User: The target is a DUF6898 domain-containing protein from Roseospira.

Target sequence: MTTTSGAQRREILFEFAYQGSVVRVSAIDPYTNTEVSMVGDPRLTEASLKAAALRKLKYVLRRDGKLP

Starting nanobody, numbered sequentially along the chain: QVQLQESGGGLVQAGGSLRLSCAASERSFSPKVMGWFRQGPGKEREFAAAIFWSRGSAYYADSVKGRFTISRDNDKNTVYLQMNSLKPDDTAVYYCAADTRGYVSLDDSGNFLEYWGQGTQVTVSS

Modelled complex:
Amino acid sequence: MTTTSGAQRREILFEFAYQGSVVRVSAIDPYTNTEVSMVGDPRLTEASLKAAALRKLKYVLRRDGKLP
Amino acid sequence: QVQLQESGGGLVQAGGSLRLSCAASERSFSPKVMGWFRQGPGKEREFAAAIFWSRGSAYYADSVKGRFTISRDNDKNTVYLQMNSLKPDDTAVYYCAADTRGYVSLDDSGNFLEYWGQGTQVTVSS
Repeated sequence: MTTTSGAQRREILFEFAYQGSVVRVSAIDPYTNTEVSMVGDPRLTEASLKAAALRKLKYVLRRDGKLP
Repeated sequence: QVQLQESGGGLVQAGGSLRLSCAASERSFSPKVMGWFRQGPGKEREFAAAIFWSRGSAYYADSVKGRFTISRDNDKNTVYLQMNSLKPDDTAVYYCAADTRGYVSLDDSGNFLEYWGQGTQVTVSS
């Protein structure tokens, strides 16, 4: 699933893996090859998990100097 | 308002066991996940284990899987980390963390969680 954010129309990829009673969500920025992963309760909505993963990805990109 | 307090740390020989506890200060605190991170000497803080409140599901870092067991007390906001077959590489300050949104980060940026304890030292000697 692809989510477009910001004026640059940067596309962030999301992957969901349901692993029994947990769900793993990954957010990937293909432009910098940066990936973050979070684990959550499978009762959480995918929108909530994506928002959390995206927030984390933006933090990592900013920390690493990879955001404009 | 909510404070997390770890206990149970100490010195143990390699191959030994320890059990850590972490309790939240407020009875009304309603976390959806609690867990443990650790920071060894000169290393970044890393994820160790987490337990989700809804079904008691546990998730472990590969480095501790099979040796550590996380559990919780259903009547209290308390989690335990049973650490068996300890190795010198397990030496670290162990931090309890909690989150009310129901997710936990798997990388070294554990500051993303809402609540953190002050840490308890575990030292594993040869």

All structures and binding effects discussed here come from computation rather than measurement.

The first step is F112L, in the binder's CDR3. Phe112 rests against target Met38, Arg55 and Lys56. How does leucine compare?

Advisor: It ranks about the same, so the starting design remains the reference. Leu112 keeps the contact with target Arg55 and trades the other two for target Tyr59. An aromatic ring seems dispensable here.

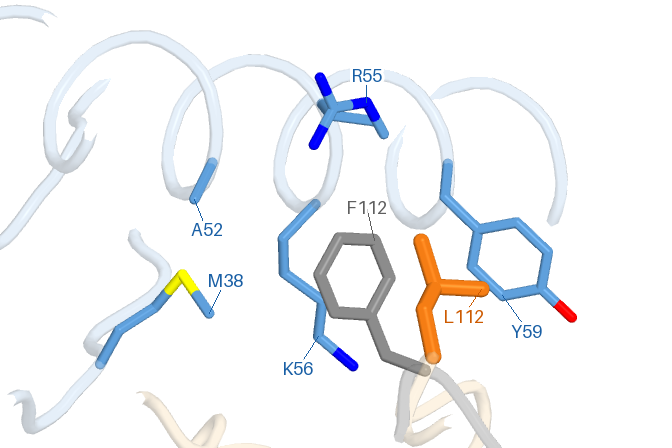
F112L beside target Met38, Arg55, Lys56 and Tyr59, with the old side chain gray, the new one orange and target residues blue. Only one of the repeated predictions is pictured each time, with dashes for its possible hydrogen bonds; some don't hold up in repeat predictions, and the text doesn't count them.

User: Next is F52S, in CDR2. Phe52 lies against target Val22, Val39, Gly40 and Asp41. What happens?

Advisor: Predicted binding is far weaker, and the change is dropped. The variant cannot be placed reliably on the target. Serine is small and polar, so it probably leaves bare the hydrophobic patch that the ring covers.

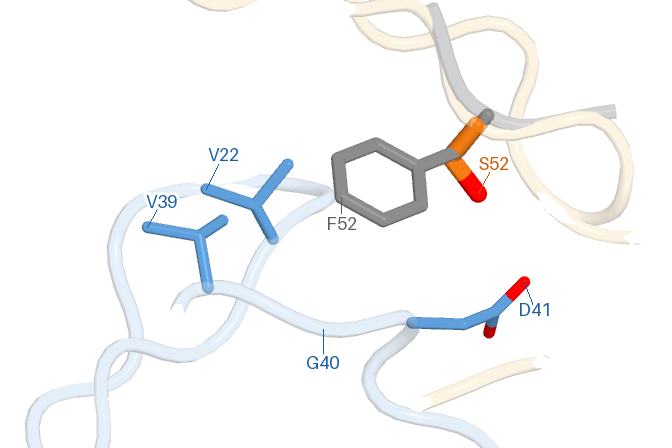
F52S overlaid on the reference pose, near target Val22, Val39, Gly40 and Asp41.

User: What about R55L/V104L/L106H? Binder Arg55 sits near the like charge of target Arg43. Val104 and Leu106 both touch target Val39 and form backbone hydrogen bonds, to Val39 and Ser37 respectively. Leu106 also leans on Ser37.

Advisor: Predicted affinity is essentially unchanged, and the reference stays. Leu55 rests against target Arg43 without the repulsion, Leu104 preserves valine's contacts, and His106 hydrogen-bonds to target Arg24, still touching Val39 but losing Ser37. Elsewhere, binder Tyr103 gains target Ser48 and Leu49, while Gly102 loses its backbone bond to target Asp41. Gains and losses may cancel.

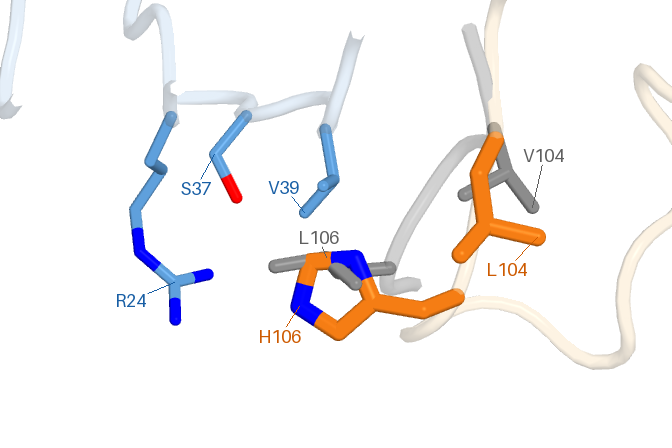
L106H and V104L with target Arg24, Ser37 and Val39.

User: And F52H/Y103F? Phe52 covers the target's valine pair, and Tyr103 nestles against target Met38 and Ala52.

Advisor: This ranks far worse and is discarded. No dependable binding arrangement emerges. Histidine's smaller, more polar ring may suit the valines poorly, though the loss of tyrosine's hydroxyl could also contribute.

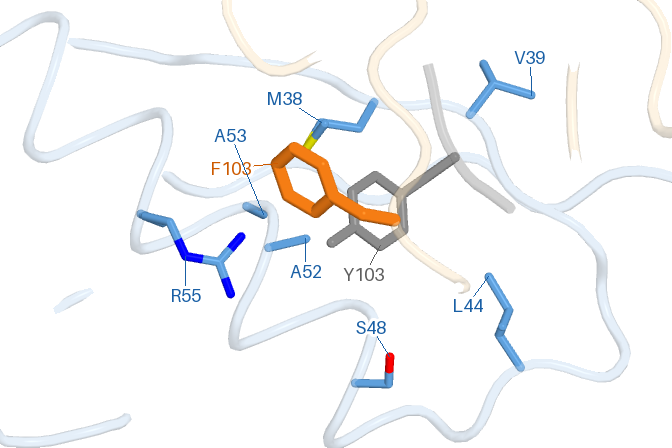
Y103F overlaid on the reference pose, near target Met38, Leu44 and Ala52.

User: How does F52T fare alone, replacing the ring that spans target Val22, Val39, Gly40 and Asp41?

Advisor: The modelled interface deteriorates sharply, so Phe52 stays. The binder's position becomes uncertain. Threonine has one more methyl group than serine, apparently still far too little to replace a phenyl ring.

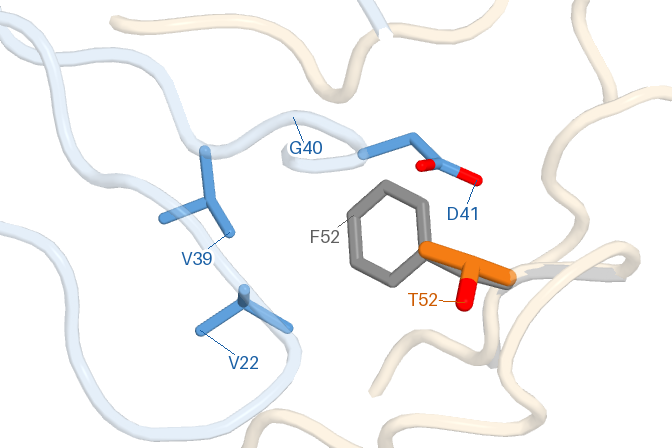
F52T overlaid on the reference pose, facing target Val22, Val39, Gly40 and Asp41.

User: Take F52T/R101F/Y103H. Besides Phe52 on the valines and Tyr103 on target Met38 and Ala52, this replaces Arg101, which lies near the positive charge of target Arg55. What results?

Advisor: Predicted affinity decreases greatly, and none of these is kept. The complex has no trustworthy geometry. F52T is very damaging by itself, so we learn only that the other two changes do not rescue it.

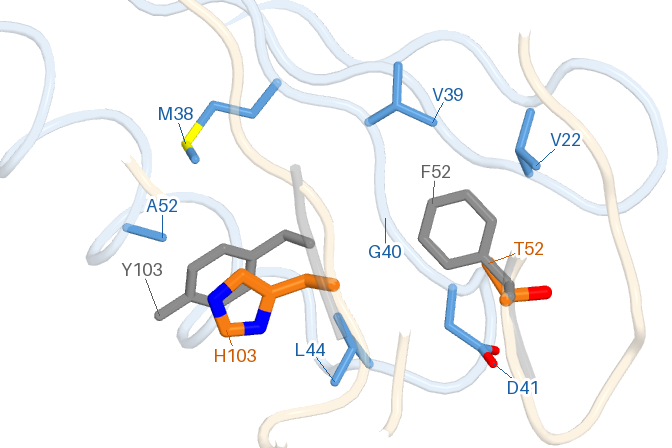
Y103H and F52T overlaid on the reference pose, near target Val22, Met38, Val39 and Ala52.

User: Now F52V/V104M/D108E. Phe52 and Val104 both touch target Val39, Val104 also through a backbone bond, while Asp108 has no consistent partner. How does it rank?

Advisor: It ranks worse, leaving the reference in place. The predictions do not settle on a binding mode. Valine is hydrophobic but probably too short to stand in for Phe52, although the three effects cannot be separated.

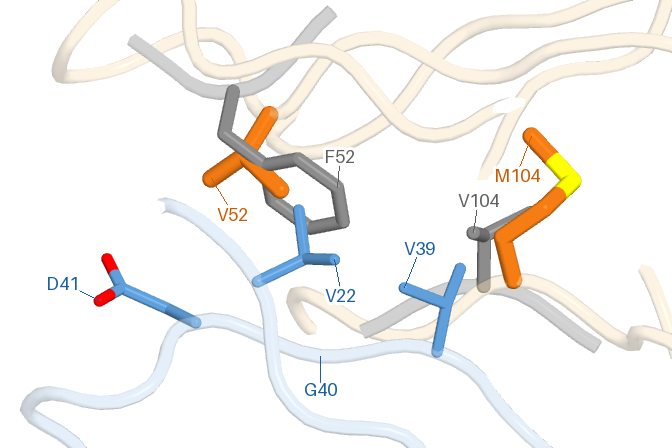
F52V and V104M with target Val22, Val39, Gly40 and Asp41.

User: What does F52I/G102T do? Phe52 sits on the valine patch, and Gly102 makes a backbone hydrogen bond with target Asp41.

Advisor: Predicted binding is much weaker, and the pair is set aside. There is no reliable complex to inspect. Isoleucine lacks the ring's broad face, and threonine may crowd the backbone or restrict a shape that glycine allows. Either could be responsible.

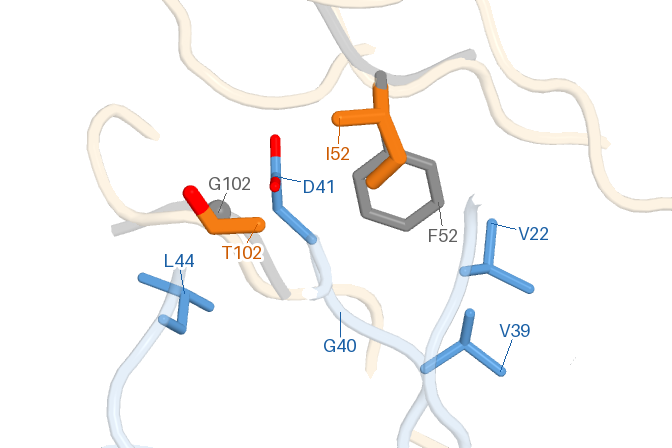
G102T and F52I overlaid on the reference pose, near target Val22, Val39, Asp41 and Leu44.

User: Then comes V104A. Val104 meets target Val39 with both backbone and side chain. What is the effect?

Advisor: Predicted affinity decreases, so valine is retained. The variant's placement is doubtful. Alanine has the same backbone bonding groups, which suggests that valine's hydrophobic bulk, or its preference for an extended backbone, matters too.

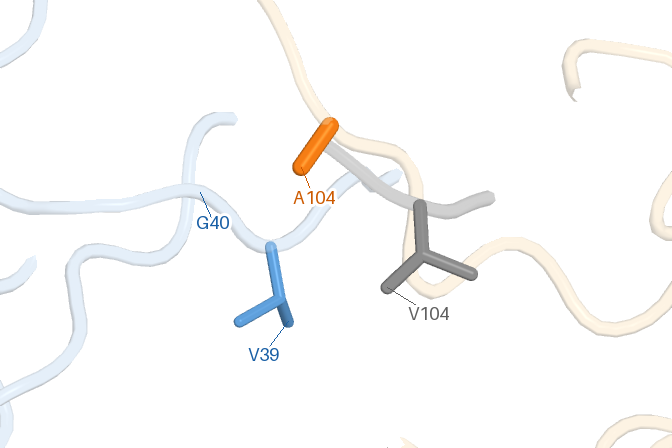
V104A overlaid on the reference pose, beside target Val39 and Gly40.

User: Consider F52K/Y59E/S109W. Binder Phe52 and Tyr59 share target Val22 and Val39, and Tyr59 hydrogen-bonds to target Arg24. Ser109 bonds to target Lys56 through its backbone, and also to Arg63. How does it do?

Advisor: The design ranks far worse and goes no further. It finds no convincing orientation on the target. Putting two charges in place of rings on a hydrophobic patch is a likely cause, and tryptophan's share is unknown.

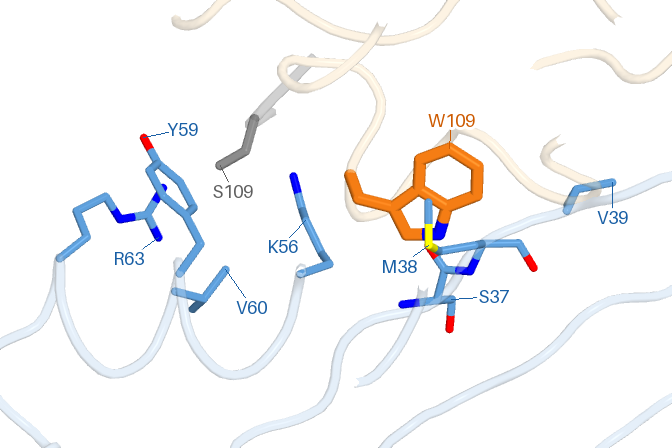
S109W overlaid on the reference pose, near target Lys56, Tyr59, Val60 and Arg63.

User: What about S109P alone, given serine's hydrogen bonds to target Lys56 and Arg63?

Advisor: Predicted binding holds about level, and the reference is unchanged. Pro109 makes no lasting contact with the target, so those bonds seem to contribute little overall, perhaps because water can replace them.

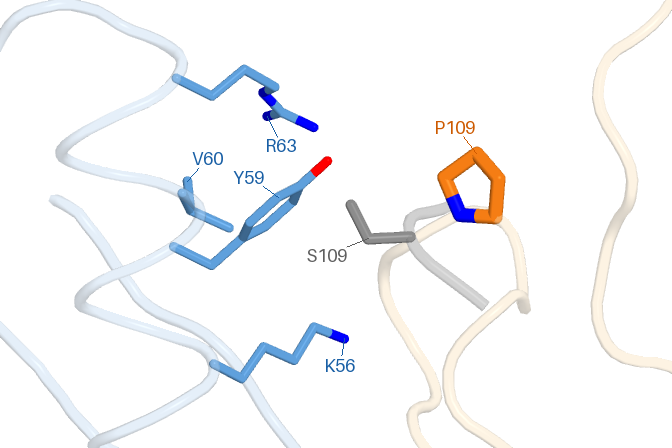
S109P with target Lys56, Tyr59, Val60 and Arg63.

User: Next is L106I/F112S. Leu106 touches target Ser37 and Val39, with a backbone bond to Ser37, and Phe112 lies against target Met38, Arg55 and Lys56. What follows?

Advisor: The modelled interface improves, and this becomes the reference. Ile106 keeps leucine's contacts and adds target Arg24, whereas Ser112 only grazes Met38. Binder Asp107 now touches target Val36 and hydrogen-bonds to the Ser37 backbone. Isoleucine favors extended backbones and may help CDR3 lie along this target strand, but removing the ring could also let the loop resettle.

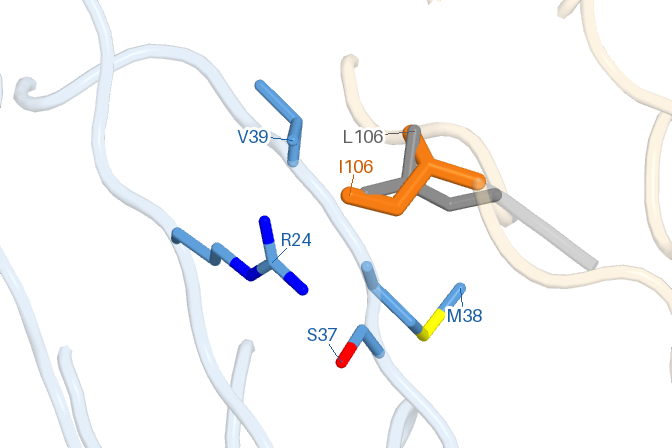
L106I with target Arg24, Ser37, Met38 and Val39.

User: In this reference, Ser109 only brushes target Lys56. What does S109Q do?

Advisor: Predicted affinity decreases steeply, so the change is rejected. The binder no longer has a well-defined placement. Serine's faint contact does not explain so large a loss, though an effect on loop shape is possible.

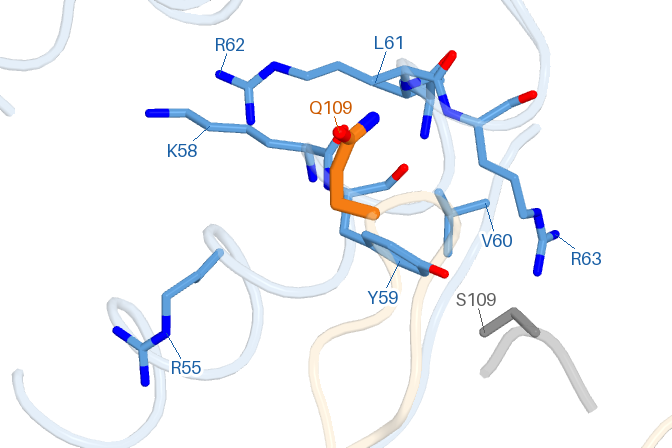
S109Q overlaid on the reference pose, near target Tyr59, Val60 and Arg63.

User: And R101I/S105Y/G110Y? Arg101 is still near target Arg55. Ser105 lightly touches target Ser37, Met38 and Lys56, and Gly110 just reaches Lys56.

Advisor: Predicted binding is stronger, and all three are carried into a new reference. Tyr105 lies against target Met38, Ala52 and Lys56 and hydrogen-bonds to the Ala52 backbone. Tyr110 rests on target Tyr59 and bonds to Lys56 through its backbone. Ile101 has no steady partner but removes a like-charge pairing. Better coverage of the target helix and less repulsion could both help, and no single change can be credited.

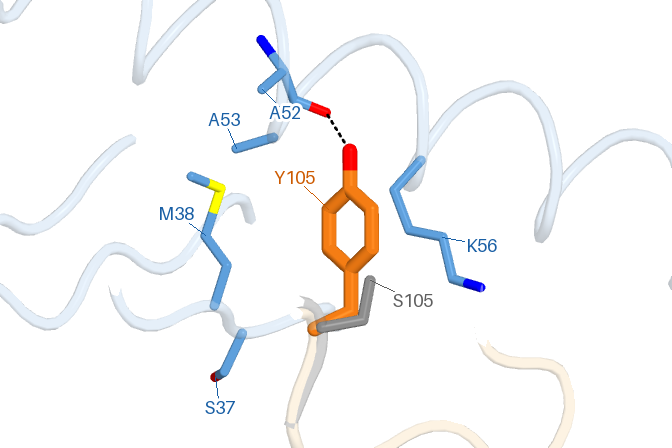
S105Y with target Ser37, Met38, Ala52, Ala53 and Lys56.

User: Ser109 now has no regular contact with the target. How does S109V compare?

Advisor: It ranks better and takes over as the reference. Val109 has no regular contact either, but its neighbor Asp108 gains a backbone hydrogen bond to target Lys56 and touches target Val60. The benefit is probably indirect, with valine favoring a loop shape that brings Asp108 to the helix.

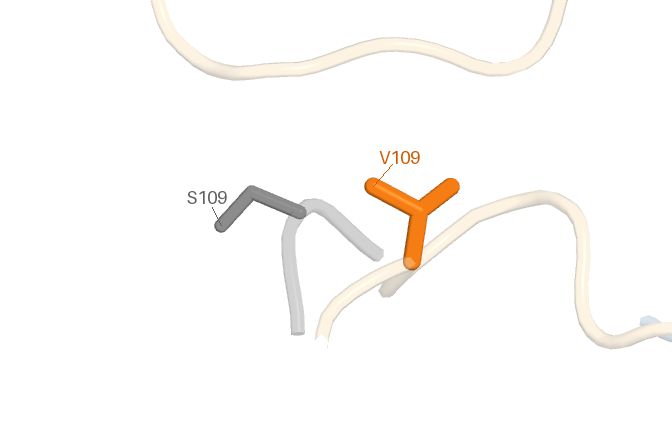
S109V with the previous binder overlaid on the new pose, and no target residue close enough to be drawn.

User: What about V104I? Val104's contact in this reference is its backbone bond with target Val39.

Advisor: The modelled interface deteriorates badly, so Val104 stays. Ile104 keeps that same bond, and the contacts do not explain the drop. Side-chain shape may matter, since leucine is tolerated in an earlier combination, albeit in a different loop context.

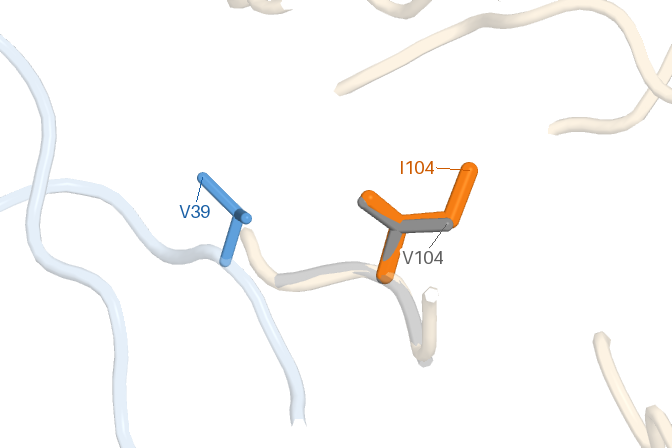
V104I beside target Val39.

User: Which design is best overall?

Advisor: The one carrying R101I/S105Y/L106I/S109V/G110Y/F112S. It ranks far better than the start, and its interface is predicted with confidence.

Final sequence: QVQLQESGGGLVQAGGSLRLSCAASERSFSPKVMGWFRQGPGKEREFAAAIFWSRGSAYYADSVKGRFTISRDNDKNTVYLQMNSLKPDDTAVYYCAADTIGYVYIDDVYNSLEYWGQGTQVTVSS

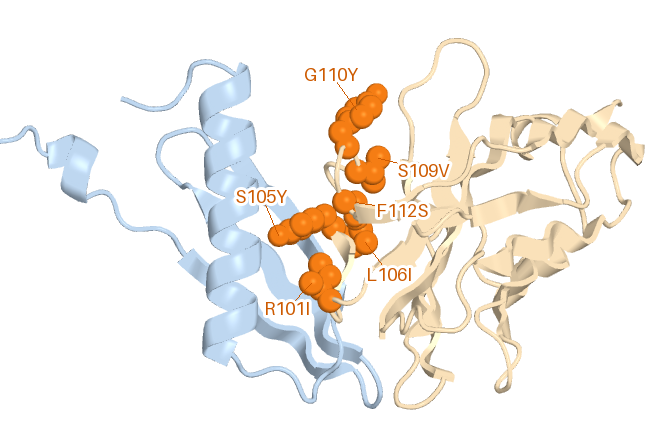
The final complex, with the target pale blue, the binder pale orange and side chains that differ from the start as orange spheres.

User: What does this target want from a binder?

Advisor: The predictions favor a CDR3 that runs along the target's strand, with backbone bonds from Gly102, Val104 and Ile106 to target Asp41, Val39 and Ser37. Asp107 adds further bonds to Ser37. Valine is the safest choice at 104, and a branched hydrophobic residue suits 106.

In CDR2, they favor phenylalanine at 52 over target Val22, Val39 and Gly40, since every variant lacking it ranks worse. Binder Tyr59 touches Val39 and bonds to target Arg24, while Ser54 and Ser57 provide small polar partners for target Asp41 and Ser21.

Toward the helix, the best model places tyrosines at 103 and 105 against target Met38 and Ala52. Asp108 forms a salt bridge with target Arg63, and the backbones of Asp108 and Tyr110 hold target Lys56. Valine at 109 appears to support this indirectly. An uncharged residue at 101 and a small one at 112 fit too, though each arrives with other changes.

The predictions argue against small polar residues at 52, alanine or isoleucine at 104, and glutamine at 109.